Biochemist: Which surface of the target does the binder cover? The target is a dinitrogenase iron-molybdenum cofactor biosynthesis domain-containing protein from Marispirochaeta, possibly just one domain of it, and the binder is a nanobody, numbered sequentially along its chain.

Target sequence: MKYAIAADGSQMAGHFGHAPSFIVVDIRNGKTVSRQEFPSPPHAPGRIPAFVKELGAGCVVVGGIGGQAKALFSQQGIEQICGITGSIDDVIAALEAGTLEDGGDLCDHSHGH

Starting binder: QVQLVESGGGLVQAGGSLRLSCAASGSISDIFMLGWYRQAPGKQRELVATIVLPDYLNYADSVKGRFTISRDNAKNTVYLQMNSLKPEDTAVYYCRHSKRTDDGVAEYWGQGTQVTVSS

Folding the sequences together gives this model.
Amino acid sequence: MKYAIAADGSQMAGHFGHAPSFIVVDIRNGKTVSRQEFPSPPHAPGRIPAFVKELGAGCVVVGGIGGQAKALFSQQGIEQICGITGSIDDVIAALEAGTLEDGGDLCDHSHGH
Amino acid sequence: QVQLVESGGGLVQAGGSLRLSCAASGSISDIFMLGWYRQAPGKQRELVATIVLPDYLNYADSVKGRFTISRDNAKNTVYLQMNSLKPEDTAVYYCRHSKRTDDGVAEYWGQGTQVTVSS
């Protein structure tokens, strides 16, 4: 599956809507078979969910995300793992191991970091 | 700037085929994604297919198995081969390229080409 990770350099972005970039990983049988970094498009309503779909990701991995944005991802058929912090490398390792879990209450960071 | 010129649209019977072309010119370095979109009357523009360079292909579910996106690097041209066309495929088809810039992403659109599929 392809995952799009909302990134700020080598770390998770605090909120997907302000992430400078997305790191897209394709994980097959517990291994990353491709990894690419893309700059985020200009901010506009619904643009980031559309961008993630255009990149062919089936799941987005983010820090903060609001309910309206979750709905837009779901309309595009894109699953969300939210409330995630830490280094991108650790997040990718957890995706490879199948141990990355949704952050629950941590997902609601509507004010971003 | 990137200039995009679409061609290959037209009128075709249901079950027929068309091949759309999109030739790119200008400052075409740093393009990272190529795509086709379509807009039917009264509907929002929707994704049809993308190439994320160098070679990742992505299709809308409604066109999988019928449409093929491809490119010719020597001609800076992206194609959309459309087979088994249905009246529901009637739309204006737009080419779009996404380019990395100092400020993030710049997106360039063609003027569109009409595809009409008659029953």
């Amino acid at each position: 599956m392809k995952y799009a990770i909302a990134a700020d350099g080598s770390q998770m972005a605090g909120h997907f809507g302000h992430a400078p970039s997305f790191i897209v990983v394709d994980i097959r049988n517990g291994k990353t078979v491709s990894r690419q970094e893309f700059p985020s498009p200009p901010h506009a309503p619904g643009r980031i969910p559309a961008f993630v779909k255009e990149l062919g990701a089936g799941c987005v991995v983010v820090g903060g995300i609001g309910g309206q944005a979750k709905a837009l991802f779901s309309q595009q058929g894109i699953e969300q793992i939210c409330g995630i912090t830490g280094s991108i490398d650790d997040v990718i390792a957890a995706l490879e191991a199948g141990t990355l879990e949704d952050g629950g209450d941590l997902c609601d960071h509507s004010h971003g970091h | 700037q990137v200039q995009l010129v679409e061609s290959g649209g037209g009128l075709v019977q249901a079950g027929g085929s068309l091949r759309l072309s999109c030739a790119a010119s200008g400052s075409i370095s740093d393009i990272f994604m190529l795509g086709w979109y379509r807009q039917a009357p009264g509907k929002q523009r929707e994704l049809v297919a993308t190439i994320v360079l160098p070679d990742y292909l992505n299709y809308a579910d409604s066109v999988k198995g019928r449409f093929t996106i491809s490119r010719d690097n020597a001609k800076n041209t992206v194609y959309l081969q459309m087979n088994s066309l249905k009246p529901e495929d009637t739309a204006v088809y737009y080419c779009r390229h996404s380019k990395r810039t100092d400020d993030g992403v710049a997106e360039y659109w063609g003027q569109g080409t009409q595809v009409t599929v008659s029953s």

Structural biologist: It covers a helix bearing the target's Arg47, Phe51, Lys53, Glu54 and Leu55, a strand from Gln36 to Pro39, adjoining loops and nearby Lys2. The patch mixes nonpolar side chains with charges of both signs. All structures and binding effects here are computational predictions, not laboratory measurements.

Biochemist: The starting design is the running best. In its CDR2, Asn58 hydrogen-bonds to the target's Lys53 backbone and rests against Gly56. True or false: proline in place of Asn58 would favor binding.

Structural biologist: False; it is predicted to disfavor binding. No reliable pose emerges. Proline cannot donate a hydrogen bond and constrains the backbone, either of which might matter.

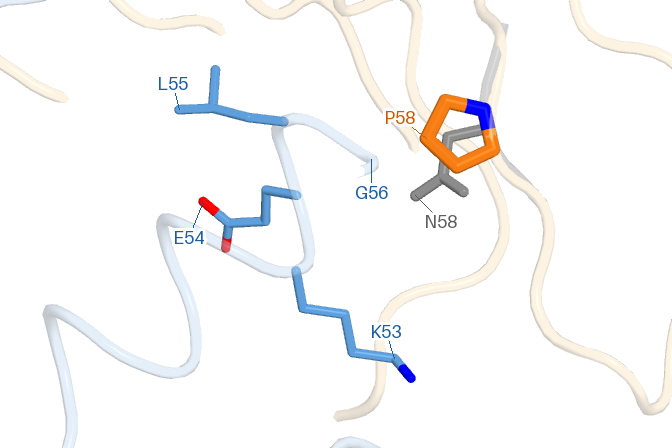
Proline in place of Asn58, overlaid on the earlier pose near target Lys53 and Gly56, with the old side chain gray, the new one orange and target residues blue. In every panel, a dashed line is a polar contact in that particular model; a bond that most other predictions lack is treated as absent in the text.

Biochemist: Val52 in CDR2 packs against the target's Phe38 and Leu55, while Arg96 in CDR3 forms a salt bridge with its Glu54, close to Arg47. True or false: leucine in place of Val52, with glycine in place of Arg96, changes binding very little.

Structural biologist: False; predicted binding deteriorates sharply. The complex cannot be modelled with confidence. Losing the salt bridge could hurt, as could crowding by leucine, but this variant cannot separate them.

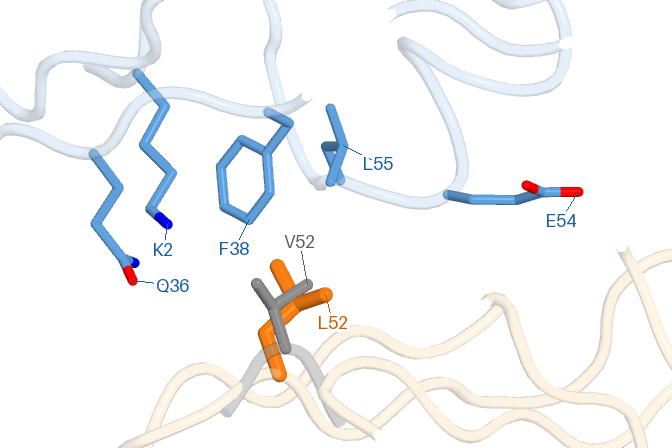
Leucine in place of Val52, overlaid on the earlier pose near target Phe38 and Leu55.

Biochemist: Arg100, also in CDR3, hydrogen-bonds to the target's Glu37 backbone and lies against Pro39. Classify the effect of valine in place of Arg100, with asparagine in place of Arg96, as increased, decreased or unchanged binding.

Structural biologist: Greatly decreased, by prediction, with no dependable pose. Both replacements are short and uncharged, so the arginines' polar contacts are probably lost, though neither mutation can be blamed alone.

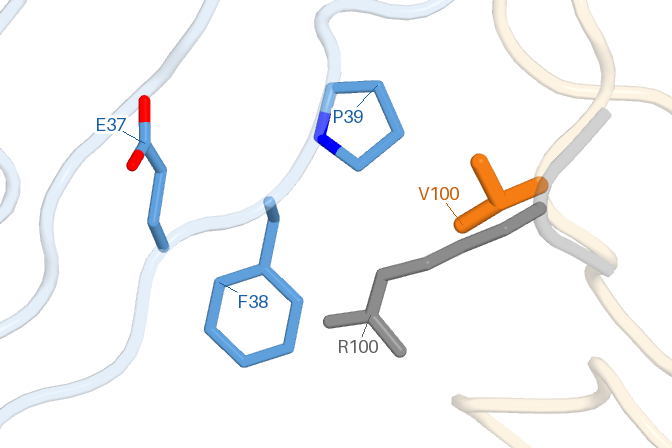
Valine in place of Arg100, overlaid on the earlier pose beside target Glu37, Phe38 and Pro39.

Biochemist: Ser98 in CDR3 has no consistent contact with the target. What is the expected affinity change with tyrosine in place of Ser98?

Structural biologist: An increase, so this becomes the running best. Tyr98 packs against the target's Glu54 and hydrogen-bonds to it, apparently reaching where serine cannot. Elsewhere, the binder's Leu53 gains a backbone hydrogen bond to target Gln36, and its Tyr56 stops packing against target Gly56.

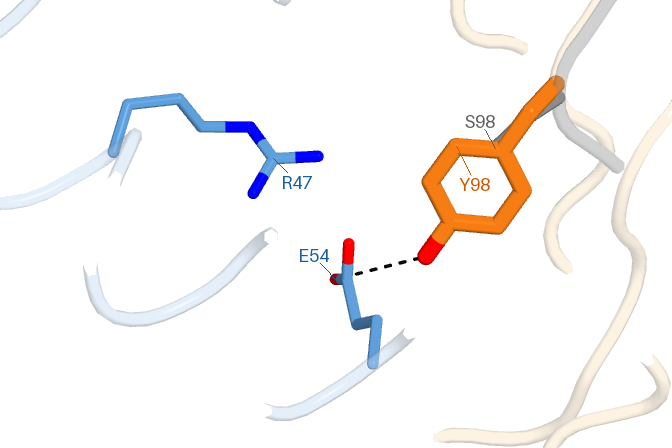
Tyrosine in place of Ser98, with target Arg47 and Glu54.

Biochemist: That CDR2 tyrosine still leans on the target's Lys2. Would serine in place of Tyr56 be worth keeping?

Structural biologist: Yes, predicted binding improves, and Ser56 joins Tyr98 in the running best. Serine hydrogen-bonds to Lys2, while the binder's Asn58 loses its bond to the target's Lys53 backbone. A small polar group seems to suit the lysine better than a ring does.

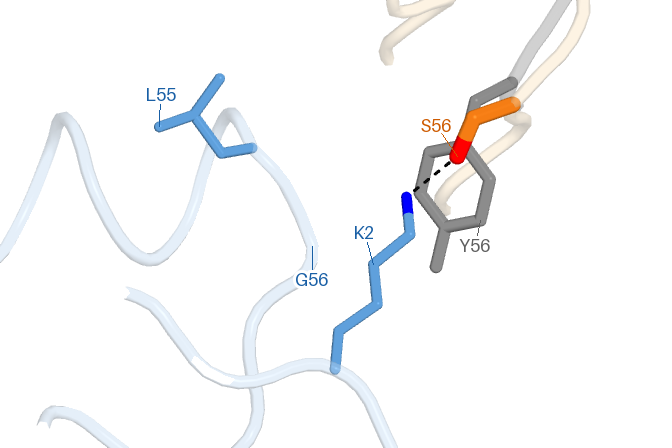
Serine in place of Tyr56, with target Lys2, Leu55 and Gly56.

Biochemist: True or false: with that serine bonded to the target's Lys2, glycine in place of Ser56 would favor binding.

Structural biologist: False; the prediction is weaker binding. Glycine only grazes Lys2. The binder's Tyr98 picks up contacts with target Arg47 and Phe51, but these apparently do not compensate. Serine's advantage probably involves its hydroxyl as well as its size.

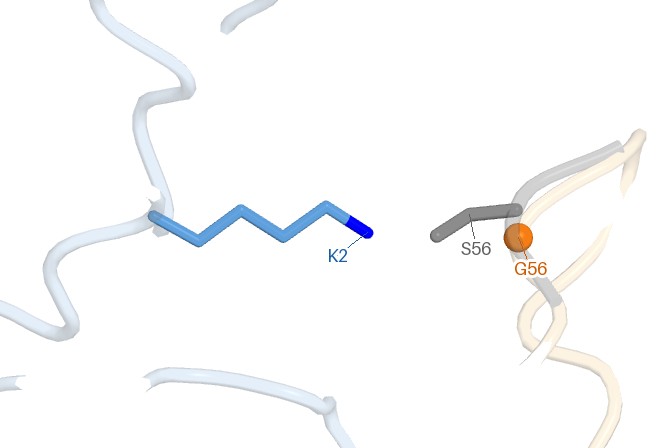
Glycine in place of Ser56, with target Lys2.

Biochemist: Back to the valine against the target's Phe38 and Leu55. True or false: leucine in place of Val52, on its own, changes binding very little.

Structural biologist: False; computed binding deteriorates markedly. Leucine touches the same residues, and the binder's Asn58 and Arg100 even gain contacts, although its Glu107 comes near the like-charged target Glu54. The contacts do not readily explain so large a loss; perhaps the longer side chain fits poorly.

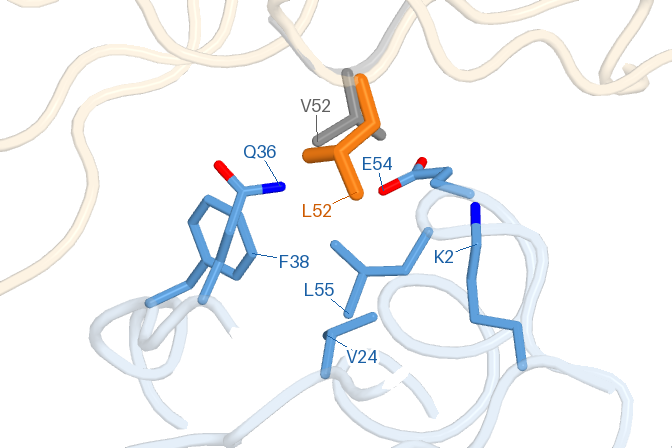
Leucine in place of Val52, with target residues including Phe38 and Leu55.

Biochemist: Glu107 in CDR3 makes a salt bridge with the target's Arg47. How would you classify binding with tryptophan in place of Glu107?

Structural biologist: Predicted binding is much decreased, and no convincing pose is found. A bulky neutral ring cannot form that salt bridge, which is the likely cost.

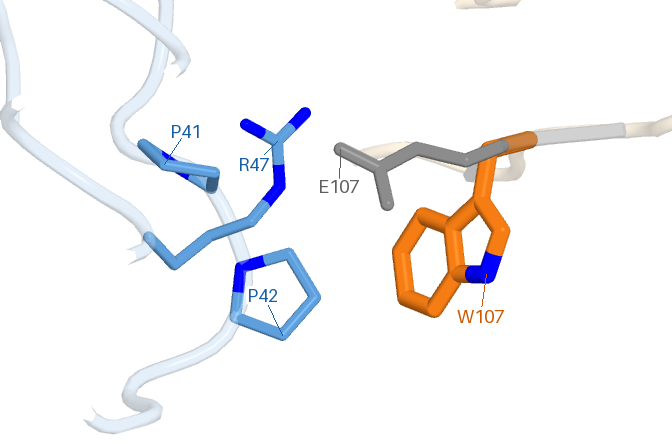
Tryptophan in place of Glu107, overlaid on the earlier pose near target Pro41, Pro42 and Arg47.

Biochemist: Phe32 in CDR1 sits against the target's Phe38 and Phe51. What affinity change is expected with tyrosine in place of Phe32?

Structural biologist: A large predicted decrease. Tyrosine keeps Phe38 but loses Phe51. The binder's Val105 also loses target Pro41, though Tyr98 gains a hydrogen bond to target Arg47. The added hydroxyl may be poorly accommodated among these nonpolar rings.

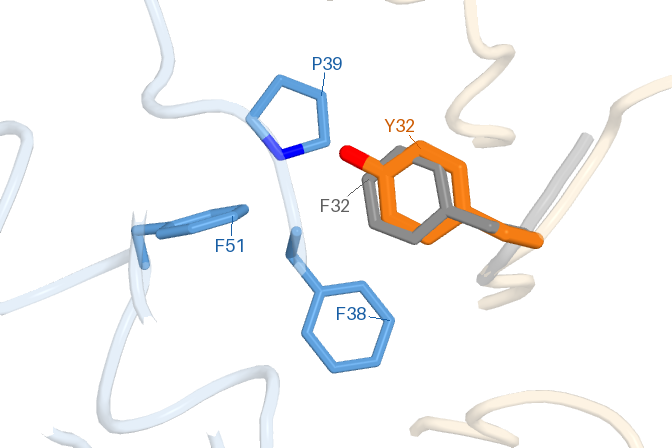
Tyrosine in place of Phe32, with target Phe38, Pro39 and Phe51.

Biochemist: The binder's Pro54, in CDR2, just brushes target Gln36, and Arg96 pairs with target Glu54. Would phenylalanine in place of Pro54, with serine in place of Arg96, be worth adopting?

Structural biologist: No, predicted binding declines steeply, leaving the pose uncertain. Serine cannot maintain the salt bridge, and removing proline might loosen CDR2. Their separate contributions are unknown.

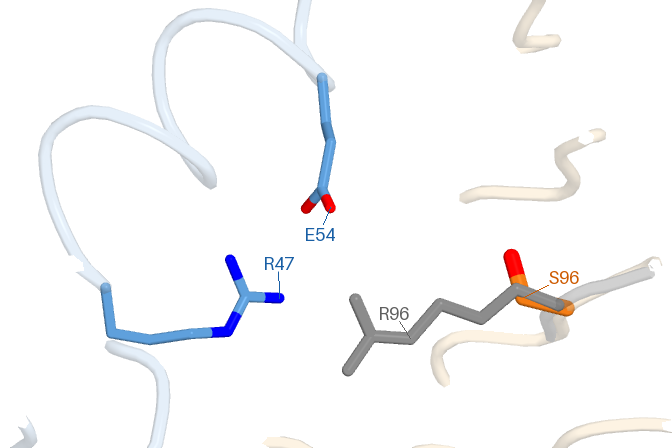
Serine in place of Arg96, overlaid on the earlier pose with target Arg47 and Glu54.

Biochemist: Besides pairing with Glu54, that arginine lies near the target's positively charged Arg47. True or false: glutamate in place of Arg96 would favor binding.

Structural biologist: False; it is predicted to disfavor binding strongly. Glu96 does form a salt bridge with Arg47, but the binder adopts a different pose and the bridge to Glu54 is gone. Pairing with Glu54 seems to matter more than relieving repulsion from Arg47.

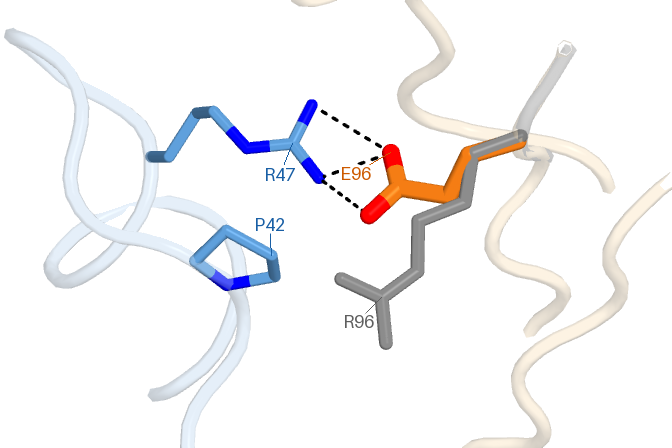
Glutamate in place of Arg96, with the old binder overlaid on the new pose near target Pro42 and Arg47.

Biochemist: The binder's Leu53 backbone bonds to target Gln36, and Val105 in CDR3 packs against target Pro39 and Pro41. True or false: phenylalanine in place of Leu53, with methionine in place of Val105, changes binding very little.

Structural biologist: False; predicted binding improves, and both enter the running best. Phe53 keeps the backbone bond. Met105 retains the prolines and also reaches the target's Ser40 and Phe51, while the binder's Glu107 sits near target Glu54. Methionine's flexible, nonpolar chain plausibly covers this patch better, but neither mutation is tested alone.

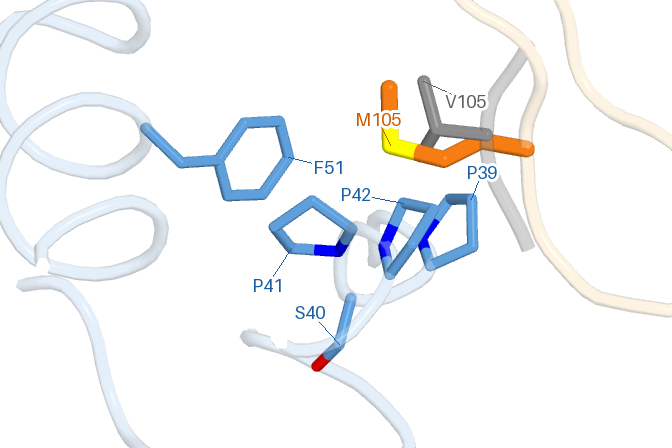
Methionine in place of Val105, with target Pro39, Ser40, Pro41, Pro42 and Phe51.

Biochemist: The binder's Pro54 and, in CDR3, Gly104 only skim target Gln36 and Pro39, respectively. Is binding increased, decreased or unchanged with histidine in place of Pro54 and methionine in place of Gly104?

Structural biologist: Substantially decreased in the prediction, with no trustworthy pose. Such faint contacts do not explain it. Proline and glycine often shape loops, so either mutation might disturb the binder's conformation.

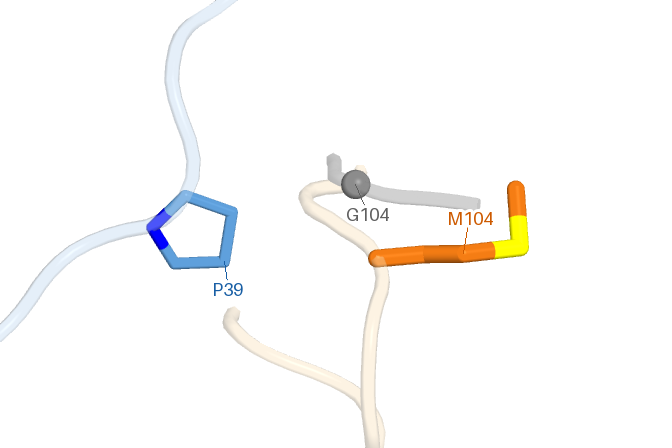
Methionine in place of Gly104, with target Pro39.

Biochemist: Phe53 meets the target's Gln36 through its own backbone. What is the expected affinity change with aspartate in place of Phe53?

Structural biologist: A decrease is expected. Asp53 loses the hydrogen bond and has only glancing contact with target Gln36 and Phe38, although the binder's Pro54 and Tyr98 gain contacts. Leucine and phenylalanine both allow that bond, so a large nonpolar side chain may help position the loop.

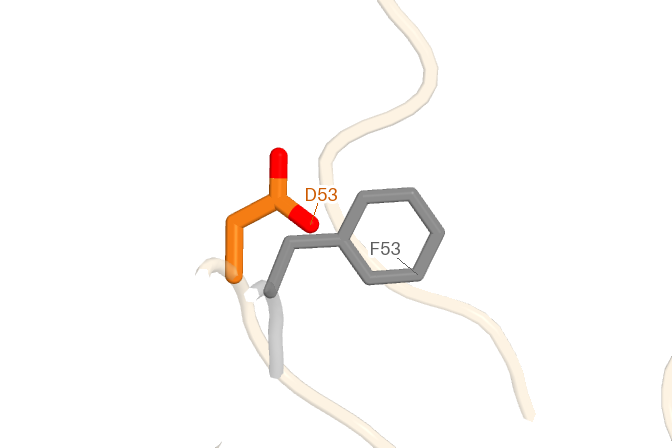
Aspartate in place of Phe53, with no target residue close enough to be drawn.

Biochemist: Phe32 now contacts the target's Phe38, Pro39 and Phe51, and Arg96 still bridges to its Glu54. Would threonine in place of Phe32, with glutamate in place of Arg96, be worth keeping?

Structural biologist: No, computed binding falls a long way, and no pose is well supported. Glu96 is already unfavorable alone in an earlier design. Threonine probably gives up aromatic packing too, but its share is unclear.

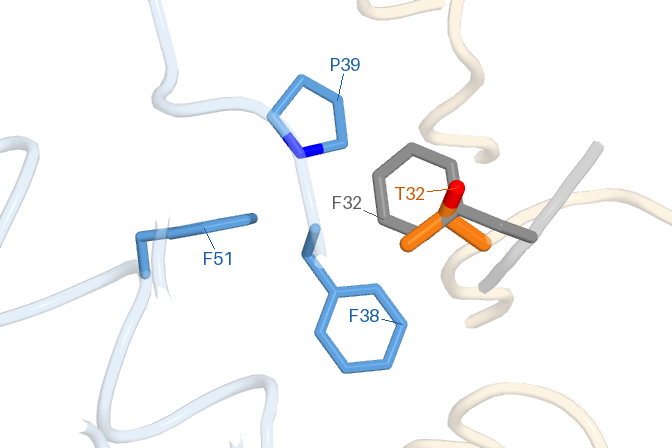
Threonine in place of Phe32, overlaid on the earlier pose near target Phe38, Pro39 and Phe51.

Biochemist: Val52 still packs against the target's Phe38 and Leu55. True or false: glutamine in place of Val52 would favor binding.

Structural biologist: False; predicted binding is far weaker. Glutamine touches Leu55 and hydrogen-bonds to its backbone, but loses Phe38. Taken with the leucine variant, this suggests the site prefers a compact nonpolar side chain.

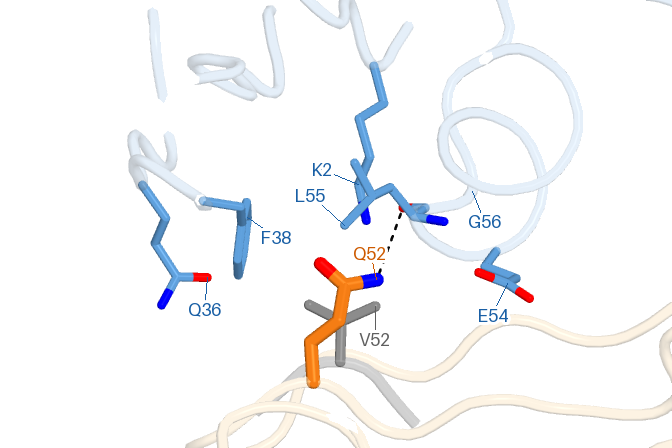
Glutamine in place of Val52, with target residues including Phe38 and Leu55.

Biochemist: Return to the salt bridge with the target's Glu54. True or false: tryptophan in place of Arg96 changes binding very little.

Structural biologist: False; modelled binding deteriorates badly. Tryptophan packs against Glu54 without pairing with its charge. The binder's Tyr98 leaves Glu54 for target Pro39, Pro41 and Phe51, and Phe32 loses Phe51. Bulk appears to be no substitute for the positive charge.

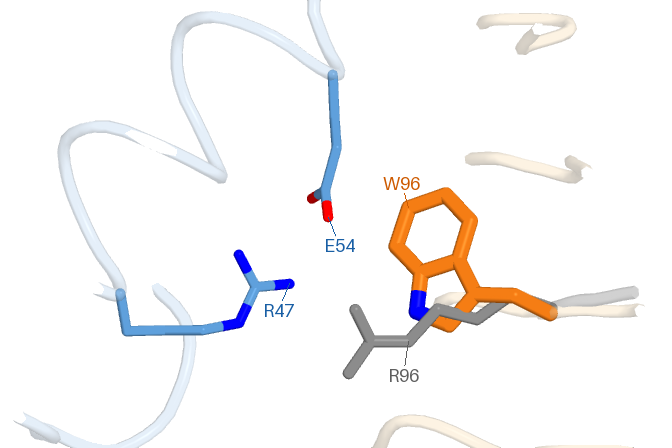
Tryptophan in place of Arg96, with target Arg47 and Glu54.

Biochemist: Arg100 retains its hydrogen bond to the target's Glu37 backbone and its packing on Pro39. Classify binding with tryptophan in place of Arg100.

Structural biologist: Strongly decreased, as predicted, and the binder has no clear placement. The rigid ring probably cannot reproduce arginine's reach to the strand's backbone.

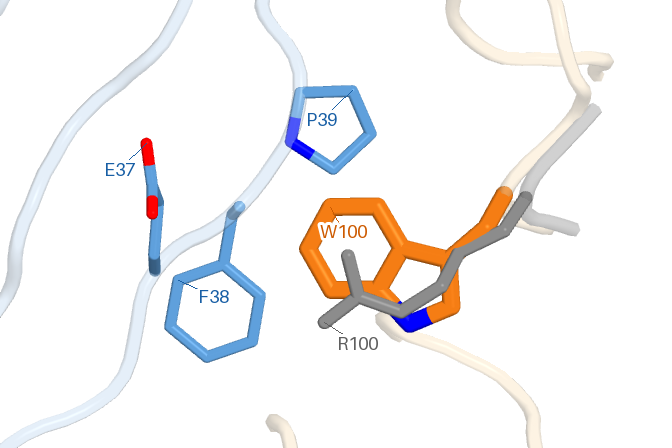
Tryptophan in place of Arg100, overlaid on the earlier pose beside target Glu37, Phe38 and Pro39.

Biochemist: Which design is best overall?

Structural biologist: The one carrying Phe53, Ser56, Tyr98 and Met105. It is predicted to bind far better than the starting design, with a confidently modelled interface.

Final binder: QVQLVESGGGLVQAGGSLRLSCAASGSISDIFMLGWYRQAPGKQRELVATIVFPDSLNYADSVKGRFTISRDNAKNTVYLQMNSLKPEDTAVYYCRHYKRTDDGMAEYWGQGTQVTVSS

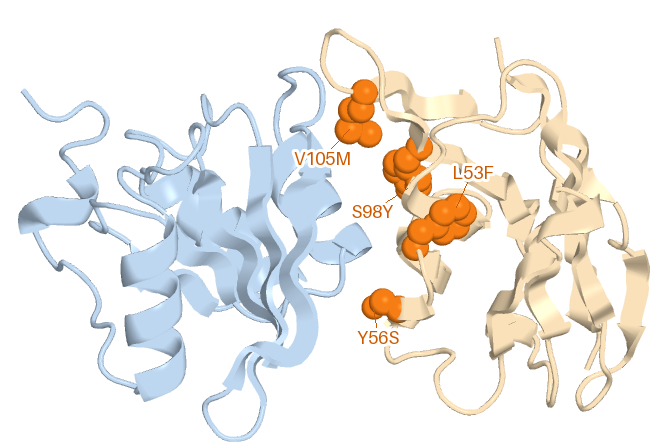
The final complex, with the target pale blue, the binder pale orange and side chains that differ from the start as orange spheres.

Biochemist: What does this target want from a binder?

Structural biologist: The predictions favor surrounding the target's Glu54 with a positive charge at binder position 96 and a tyrosine at 98, alongside the unvaried hydrogen-bonding residues Tyr37 and Thr50. They also favor binder Glu107 opposite target Arg47, Arg100 reaching the Glu37 backbone, and a small hydroxyl-bearing side chain at 56 for Lys2.

The target's Phe38, Phe51, Leu55 and nearby prolines appear to want closely fitted nonpolar partners: the binder's Phe32, Val52 and Met105, the last favored only in combination with Phe53.

The predictions argue against removing those arginines or Glu107, lengthening the side chain at 52, adding a hydroxyl at 32, or placing aspartate at 53, glycine at 56 or proline at 58. Binder Pro54 and Gly104 are only changed in paired mutations, so keeping them is a precaution. Extra contacts alone do not ensure better predicted binding, especially when they displace a salt bridge or snug packing.